The target was an FHA domain-containing protein from Nocardia: MRPVLDRAVGALILENGTAYPLDRPYVIGRGPQADDAVRAATAAPIVIQRDRHVSRVHAYVSVDDGKVFVRDATATSGTFIAPPGTDQWTRITTSPTELRPGWSVRISDRVLTYRPDDHPTP

The starting antibody Fv, numbered sequentially along each chain, was: VH: EVQLVQSGAEVKKPGASVKVSCKASGYTFTRYSIHWVRQAPGQGLEWIGGILPRYDYTFYRRKFQGRVTMTADTSTSTVYMELSSLRSEDTAVYYCARQLGTNSPFDYWGQGTLVTVSS VL: DVQVTQSPSSLSASVGDRVTITCRSSESVEDSDGKSQLSWYLHKPGKAPQLLIYEASTRASGVPDRFSGSGSGTDFTLTISSLQPEDFATYYCQQTLGSEWTFGQGTKVEIK

Co-folded model of the target and the binder:
């Protein structure tokens, strides 16, 4: 089991403001509870509901040495990333790709943005 | 006790902008999002968007994208909503509200700010 | 995205009456944990809205037990078991599952 970071490097934030702290790995999908890592509690789920183009297990998010990585889970509609303030989406593979601060990941028509922790709470 | 206190009523001409403040107290400001909801005369409640002060992250209803800007000042625990290019249909009472938790409803509300847009 | 529709638009009632208001969503508002992301608010003119019920049936802190919520999936009900004078107000349902959060059009409860 990889060690859990003491402090999050930031959060992945859905378009509606739901924030997922990046102090643990995540599985993103329409039913990510099907993934073994979620069942074993070694990753947390990010559920994207009511989108038939989102695979049950769609993408994986990991944090390694203070950097955030995303990889596609062989999702039918693919997983895409883009720099801040652009719509220039690049399809990623099943190999880990670094998600830089301010970059977004797109799953179908849903977007999650990596925001660093600008105002840490005590 | 949780309180959200908003700035006073505004009267504006079409095409102008308005900036409404919402000062929070009684809780850790950076732990909760603040949302804005309005009610035009004779209409129901309408969600505008919100801000996560911890991450300086804003999210807006598509209808308002490009006309609304939300900011937070953590030193004063205050959120601001600015609505630009005002029209008569933007006449409404504007409320700020705290989100109870992720994907949760609004448990505390400001007293409301009447914004009137008239030529 | 997800729309919610209330019925009735208004109703007249007397103190002590049982009042029932319904809310229907265009799609299920049940999340992956089986919880319905459906809330109810009370709103009086000149006052801020007040949260009554969240997750379809959970009463918010300080809300009297005469208020109850029920339903799942797409069909939801707010019930006031014995209407009190302070309960004459407009009631709104709200869904928080969709990408944009929407309120019902409101139900005005008036003195008969």
């Amino acid at each position: 089991m990889r060690p859990v970071l003491d402090r999050a490097v930031g959060a992945l934030i859905l378009e509606n403001g739901t924030a997922y702290p990046l102090d643990r790995p995540y599985v993103i999908g329409r039913g990510p509870q099907a993934d073994d890592a979620v069942r074993a509690a070694t990753a947390a789920p990010i559920v994207i509901q009511r989108d038939r183009h989102v695979s049950r297990v769609h993408a994986y998010v990991s944090v390694d040495d203070g950097k955030v990585f995303v990889r596609d889970a062989t999702a039918t509609s693919g997983t895409f990333i883009a720099p801040p303030g652009t719509d220039q989406w690049t399809r990623i593979t099943t190999s880990p790709t670094e998600l830089r601060p301010g970059w977004s990941v797109r799953i179908s028509d849903r977007v999650l943005t990596y925001r660093p922790d600008d105002h840490p709470t005590p | 006790e949780v309180q959200l206190v908003q700035s006073g009523a505004e009267v504006k001409k079409p095409g102008a902008s308005v900036k409404v403040s919402c000062k929070a107290s009684g809780y850790t400001f950076t732990r909760y999002s603040i949302h804005w909801v309005r009610q035009a005369p004779g209409q129901g409640l309408e969600w505008i968007g919100g801000i996560l002060p911890r991450y300086d992250y804003t999210f807006y209803r598509r209808k308002f994208q490009g006309r609304v800007t939300m900011t937070a000042d953590t030193s004063t625990s205050t959120v601001y909503m600015e609505l630009s290019s005002l029209r008569s249909e933007d006449t409404a009472v504007y409320y700020c509200a705290r989100q109870l938790g992720t994907n949760s409803p609004f448990d505390y509300w400001g007293q409301g700010t009447l914004v009137t847009v008239s030529s | 995205d997800v729309q919610v529709t209330q019925s009735p638009s208004s109703l007249s009632a007397s103190v002590g009456d049982r009042v029932t208001i319904t809310c229907r969503s265009s799609e299920s508002v049940e999340d992956s944990d089986g919880k319905s992301q459906l809330s109810w608010y009370l709103h009086k003119p000149g006052k801020a809205p007040q949260l009554l019920i969240y997750e379809a049936s959970t009463r918010a802190s300080g809300v009297p037990d005469r208020f109850s919520g029920s339903g799942s999936g797409t069909d939801f009900t707010l019930t006031i078991s014995s209407l009190q004078p302070e309960d004459f107000a407009t009631y709104y349902c709200q869904q928080t599952l969709g990408s944009e959060w929407t309120f019902g059009q409101g139900t005005k409860v008036e003195i008969k």

All structures and binding effects described here were computed, not measured.

The first design carried light-chain Trp101Phe, in CDR-L3, where the tryptophan only grazed target Asn16. According to the model, the edit likely enhanced binding, and this design replaced the starting Fv as the incumbent, the best so far and the basis for further edits. The phenylalanine also only grazed Asn16, while heavy-chain Leu52 and Tyr57 lost contact with target Ile13 and Thr113, respectively. The contacts did not explain the gain.

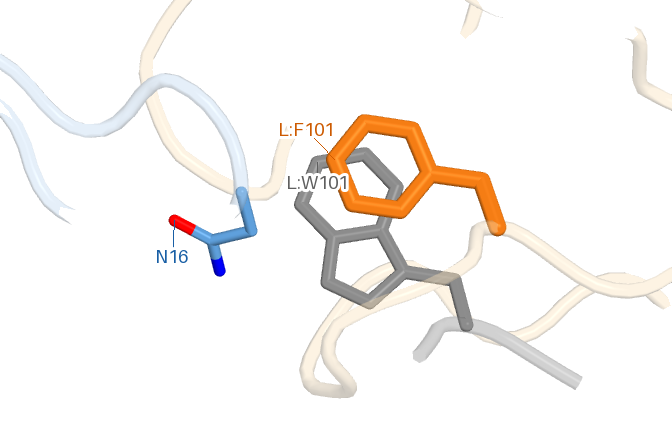
Light-chain Trp101Phe is shown with target Asn16, with the old side chain in gray, the new one in orange and the target in blue. Throughout, dashed lines are the polar contacts of just the one model drawn; some don't hold up in repeat predictions, and the text doesn't count them.

Design 2 combined heavy-chain Tyr55Asn + light-chain Phe101Leu. Tyr55, in CDR-H2, lay against target Gly10, Ala11, Ile13, Arg115 and Asp117 and made a backbone hydrogen bond to Arg115; Phe101 brushed target Asn16. The variant was predicted to be far less able to bind than the incumbent and was dropped. It could not be placed reliably on the target. Losing the broad tyrosine contact was a plausible cause, although the two edits were not separated.

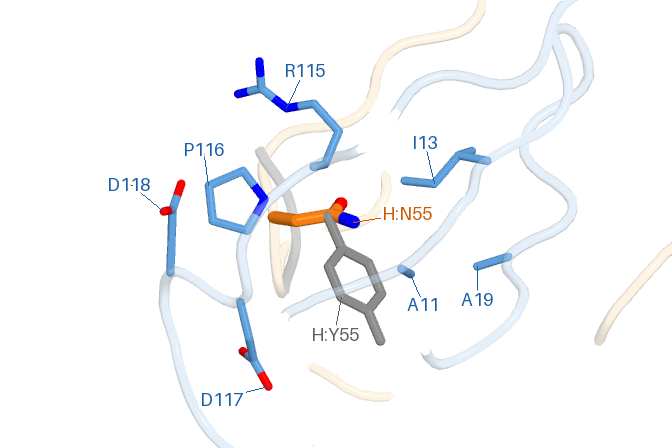
Heavy-chain Tyr55Asn is overlaid on the earlier design's pose, near target Ala11, Ile13, Arg115 and Asp117.

Design 3 introduced heavy-chain Arg54His in CDR-H2. The arginine rested on target Asp117 and formed a salt bridge with it, made backbone-to-backbone hydrogen bonds with target Asp118 and His119, and hydrogen-bonded to target Thr121. With this edit, the binder was expected to underperform the incumbent, so arginine stayed. The histidine hydrogen-bonded to Asp117 and contacted both it and His119, but the salt bridge and other hydrogen bonds disappeared. Heavy-chain Tyr55 also lost Asp117, while heavy-chain Leu52 regained target Ile13. A shorter, mostly neutral side chain probably suited this acidic loop less well.

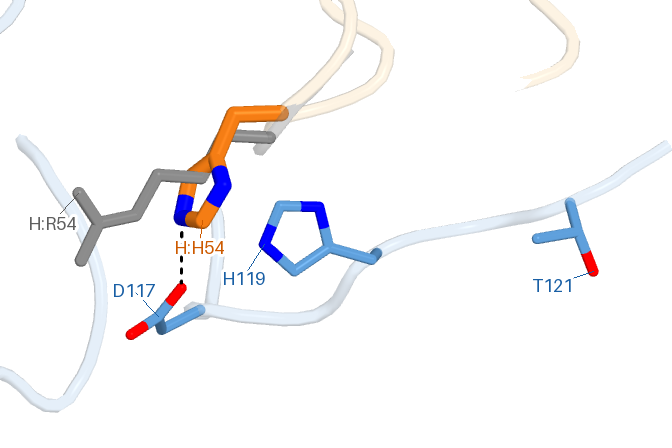
Heavy-chain Arg54His is shown with target Asp117, His119 and Thr121.

Design 4 carried heavy-chain Tyr55Ile alone, replacing the residue that spanned target Gly10, Ala11, Ile13, Arg115 and Asp117. In predicted standing, it fell far below the incumbent and was discarded. No dependable bound arrangement emerged. Hydrophobicity alone appeared insufficient here, perhaps because a short, branched side chain could not cover the same surface as a flat ring.

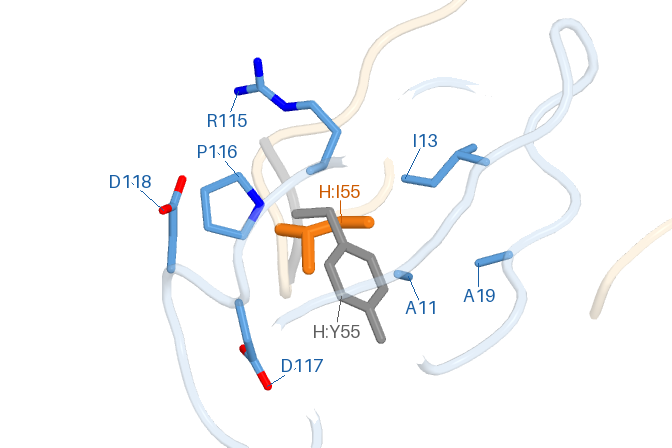
Heavy-chain Tyr55Ile is overlaid on the earlier design's pose, near target Ala11, Ile13, Arg115 and Asp117.

Design 5 introduced heavy-chain Thr102Gln in CDR-H3, where the threonine rested against target Thr18. For this binder, the edit was predicted to help binding, and the design became the incumbent. The glutamine kept that contact, reached target Ala19 and hydrogen-bonded to its backbone. Its extra length probably brought the amide within range of the target strand. Elsewhere, target Arg50 exchanged a salt bridge with light-chain Glu27 for hydrogen bonds with light-chain Ser28 and Glu30.

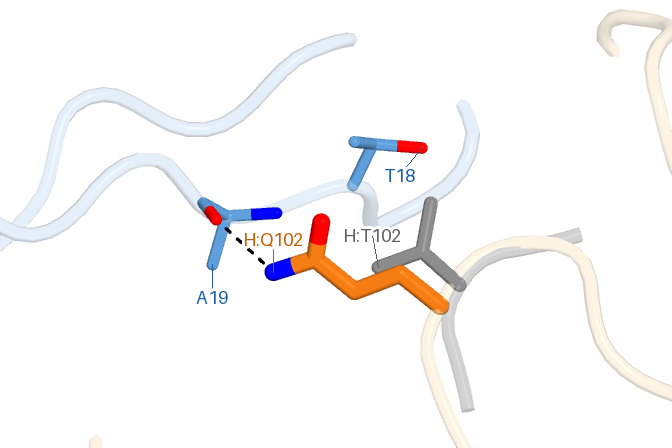
Heavy-chain Thr102Gln is shown with target Thr18 and Ala19.

Design 6 combined heavy-chain Tyr55Phe + Tyr57Met. Both CDR-H2 tyrosines contacted target Ile13 and Arg115, with Tyr55 also covering target Gly10, Ala11 and Asp117. Carrying these edits, the binder formed a far weaker modelled interaction than the incumbent, and neither was kept. Its position on the target was uncertain. The loss could have reflected the missing hydroxyl at position 55, the missing ring at 57, or both.

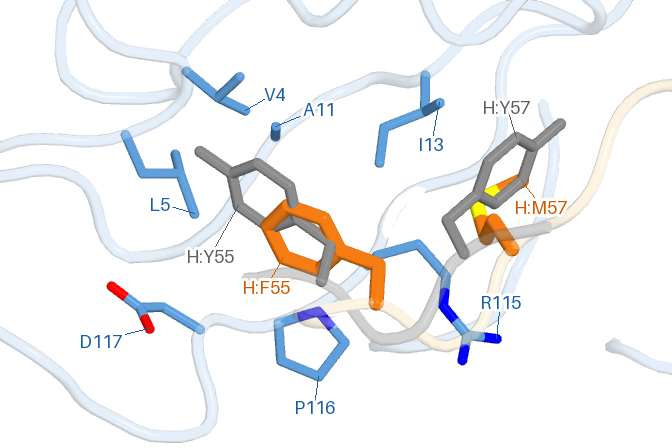
Heavy-chain Tyr55Phe + Tyr57Met is shown with target Ala11, Ile13, Arg115 and Asp117.

Design 7 carried heavy-chain Arg31Leu + Arg54Asn. Arg31, in CDR-H1, lay against target Thr121, while Arg54 hydrogen-bonded to that residue and paired with target Asp117. The model indicated that the edits likely diminished binding greatly, and they were dropped. The leucine made no consistent contact, and the asparagine made only a backbone-to-backbone hydrogen bond with target Asp118. Light-chain Glu30 also lost its bond to target Arg50. Removing two positive charges near an acidic loop was a probable cause.

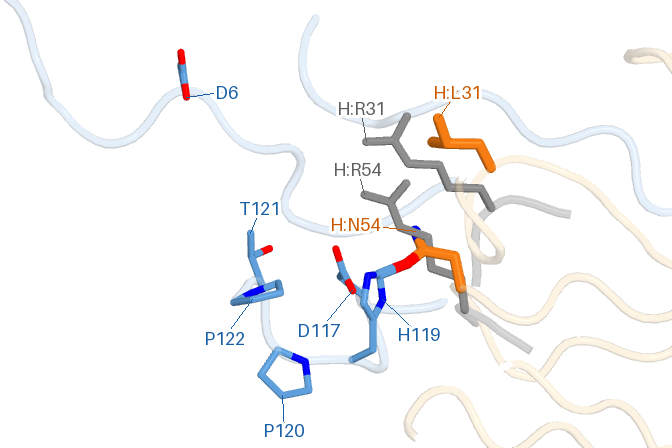
Heavy-chain Arg31Leu + Arg54Asn is shown with target Asp117, His119, Pro120 and Thr121.

Design 8 combined heavy-chain Leu52Ile + light-chain Phe101Trp. In the incumbent, Leu52 of CDR-H2 contacted target Ile13 and Gly17, and Phe101 now sat against target Asn16. The variant was computed to be less able to bind and was set aside. The isoleucine kept both contacts, but the tryptophan only skimmed Asn16, and light-chain Ser28 and Glu30 lost their bonds to target Arg50. The first design pointed to the restored tryptophan as a cause, without excluding a cost from isoleucine.

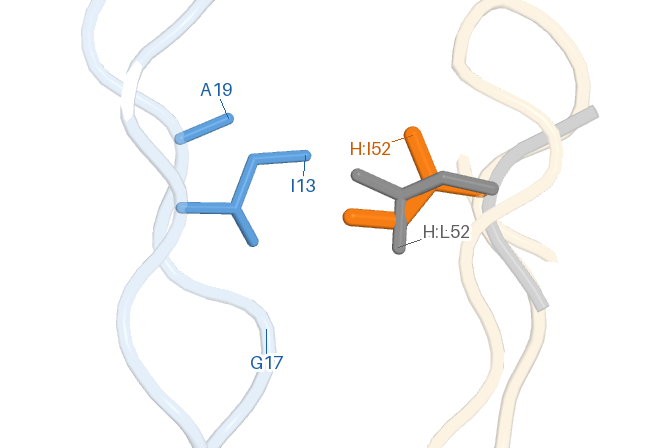
Heavy-chain Leu52Ile is shown with target Ile13, Gly17 and Ala19.

Design 9 introduced heavy-chain Leu52Val, shortening the side chain that met target Ile13 and Gly17. With this edit, the binder was expected to track the incumbent closely, and leucine was retained. The valine contacted only Gly17, while heavy-chain Tyr57 gained a contact with that same residue and light-chain Ser32 gained one with target Gln49. These additions may have offset the lost reach.

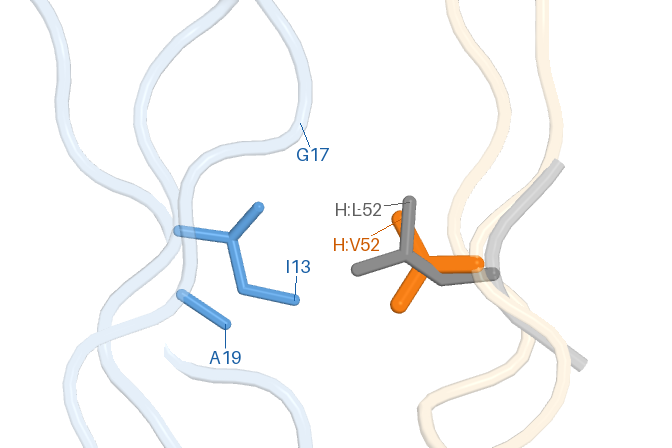
Heavy-chain Leu52Val is shown with target Ile13, Gly17 and Ala19.

Design 10 carried heavy-chain Tyr57Phe + Asn103Leu. Tyr57 lay against target Ile13 and Arg115, and Asn103, in CDR-H3, hydrogen-bonded to target Thr18. In the computed comparison, the design outperformed the incumbent and replaced it. The phenylalanine preserved both contacts, suggesting that the hydroxyl was dispensable there, whereas the leucine gave up the hydrogen bond and only brushed target Asn16 and Thr18. The contacts did not account for the gain, and neither edit could be credited alone.

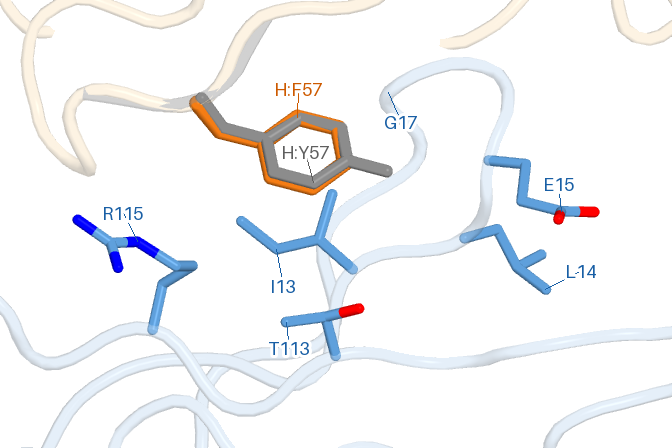
Heavy-chain Tyr57Phe is shown with target Ile13, Gly17, Thr113 and Arg115.

Design 11 introduced heavy-chain Pro53Ile in CDR-H2, where the proline made marginal contact with target His119. For this binder, the edit was predicted to be roughly neutral and was not adopted. The isoleucine was similarly peripheral, which probably explained the tolerance. Heavy-chain Tyr55 gained a contact with target Ala19, while heavy-chain framework residue Thr74 lost its hydrogen bond to target His119.

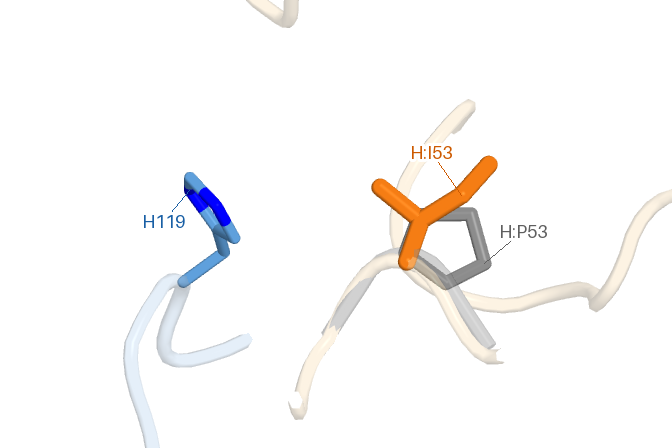
Heavy-chain Pro53Ile is shown with target His119.

Design 12 combined heavy-chain Thr28Val + Leu52Phe. Thr28, in CDR-H1, grazed target Thr121 and Pro122, and Leu52 contacted target Ile13 and Gly17. Carrying the pair, the binder formed a far weaker predicted interaction than the incumbent, which remained in place. The valine had no stable contact, and the phenylalanine met target Ala19 instead of the leucine's partners. Despite some new packing elsewhere, heavy-chain Arg31 lost target Thr121, and hydrogen bonds to target His119 and Arg50 disappeared. The ring may have been too bulky for position 52, although its effect was not isolated.

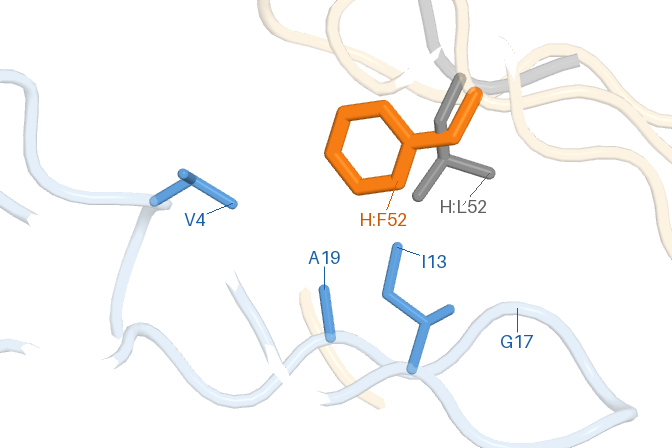
Heavy-chain Leu52Phe is shown with target Val4, Ile13, Gly17 and Ala19.

Design 13 carried light-chain Gly98Glu in CDR-L3, where the glycine scarcely reached target Asn16. According to the model, the edit likely had little effect on binding, and it was not kept. The glutamate formed a salt bridge with target Arg50, and light-chain Ser99 settled against target Asn16, but light-chain Ser28 lost its hydrogen bond to Arg50. Exchanging one polar partner for another may have left little net benefit.

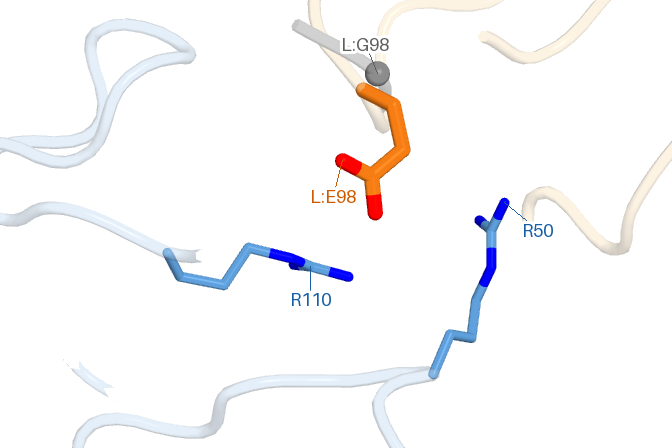
Light-chain Gly98Glu is shown with target Arg50 and Arg110.

Design 14 combined heavy-chain Tyr55Arg + light-chain Ser99Gln. Tyr55 covered the target patch around Ala11, Ile13 and Arg115, while Ser99, in CDR-L3, lightly touched target Glu15 and Asn16. The variant was predicted to be far less able to bind than the incumbent and was discarded. As with the other Tyr55 replacements, no reliable complex emerged. Loss of the tyrosine's fit was the likely common cause, possibly compounded here by repulsion from target Arg115; the light-chain edit was not tested alone.

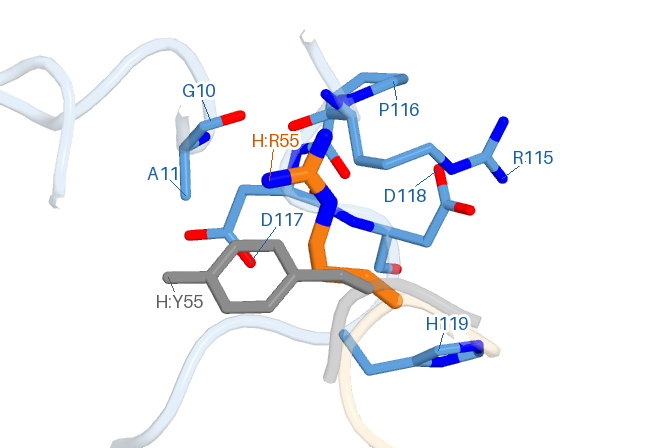
Heavy-chain Tyr55Arg is overlaid on the earlier design's pose, near target Gly10, Ala11, Arg115 and Asp117.

Design 15 applied heavy-chain Arg54His to the current incumbent, in which the arginine paired with target Asp117 and hydrogen-bonded to target Asp118, His119 and Thr121. With the edit included, the binder was expected to underperform the incumbent, and arginine again stayed. The histidine contacted Asp117 and His119 and hydrogen-bonded to the former, but made no salt bridge. Heavy-chain Arg31, Tyr55 and Thr74 also lost interactions with this loop. The repeated result suggested a need for arginine's charge and reach.

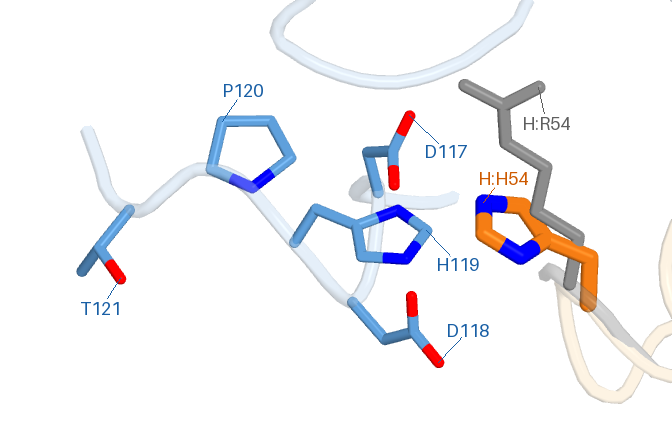
Heavy-chain Arg54His is shown with target Asp117, Asp118, His119 and Thr121.

Design 16 carried light-chain Leu97Asn + Phe101Tyr. Both original CDR-L3 residues engaged target Asn16, Leu97 through a backbone hydrogen bond and Phe101 through packing. In predicted standing, the design roughly matched the incumbent and was not adopted. The asparagine hydrogen-bonded to target Gln49 and made a backbone hydrogen bond to target Arg50, while the tyrosine bonded to the Asn16 backbone. Heavy-chain Phe57 also gained a contact with target Thr113. The new bonds may only have repaid the lost contacts and the cost of shedding water.

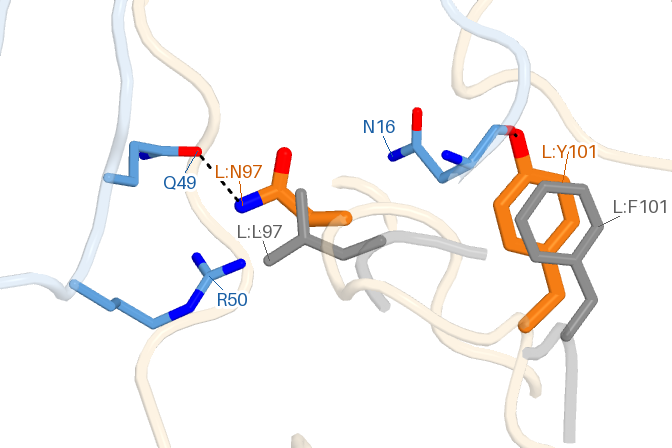
Light-chain Leu97Asn + Phe101Tyr is shown with target Asn16, Gln49 and Arg50.

The best overall was design 10, carrying heavy-chain Tyr57Phe + Thr102Gln + Asn103Leu and light-chain Trp101Phe. It was predicted to bind far better than the starting Fv, and its interface was modelled with confidence.

Its sequence was: VH: EVQLVQSGAEVKKPGASVKVSCKASGYTFTRYSIHWVRQAPGQGLEWIGGILPRYDFTFYRRKFQGRVTMTADTSTSTVYMELSSLRSEDTAVYYCARQLGQLSPFDYWGQGTLVTVSS VL: DVQVTQSPSSLSASVGDRVTITCRSSESVEDSDGKSQLSWYLHKPGKAPQLLIYEASTRASGVPDRFSGSGSGTDFTLTISSLQPEDFATYYCQQTLGSEFTFGQGTKVEIK

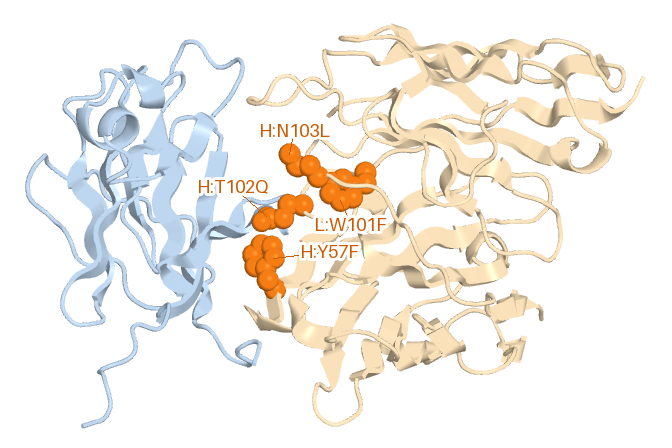
The whole final complex is shown with the target in pale blue, the binder in pale orange and the side chains that differ from the start as orange spheres.

Against this target, the predictions favored an interface built on CDR-H2: heavy-chain Tyr55 across target Gly10, Ala11, Ile13 and Arg115, and the long, positive heavy-chain Arg54 at target Asp117. Beside these, they favored an aromatic ring at heavy-chain 57, with no apparent need for a hydroxyl, and a modest aliphatic residue, leucine or valine, at heavy-chain 52. They also preferred glutamine at heavy-chain 102, reaching the target Ala19 backbone, and phenylalanine over tryptophan at light-chain 101, beside target Asn16. Leucine at heavy-chain 103 was supported only together with heavy-chain Phe57.

The predictions argued against replacing heavy-chain Tyr55, shortening and neutralizing heavy-chain Arg54 and, less certainly, placing a bulky ring at heavy-chain 52. New polar contacts from CDR-L3 to target Gln49 and Arg50 were tolerated but brought no clear predicted gain.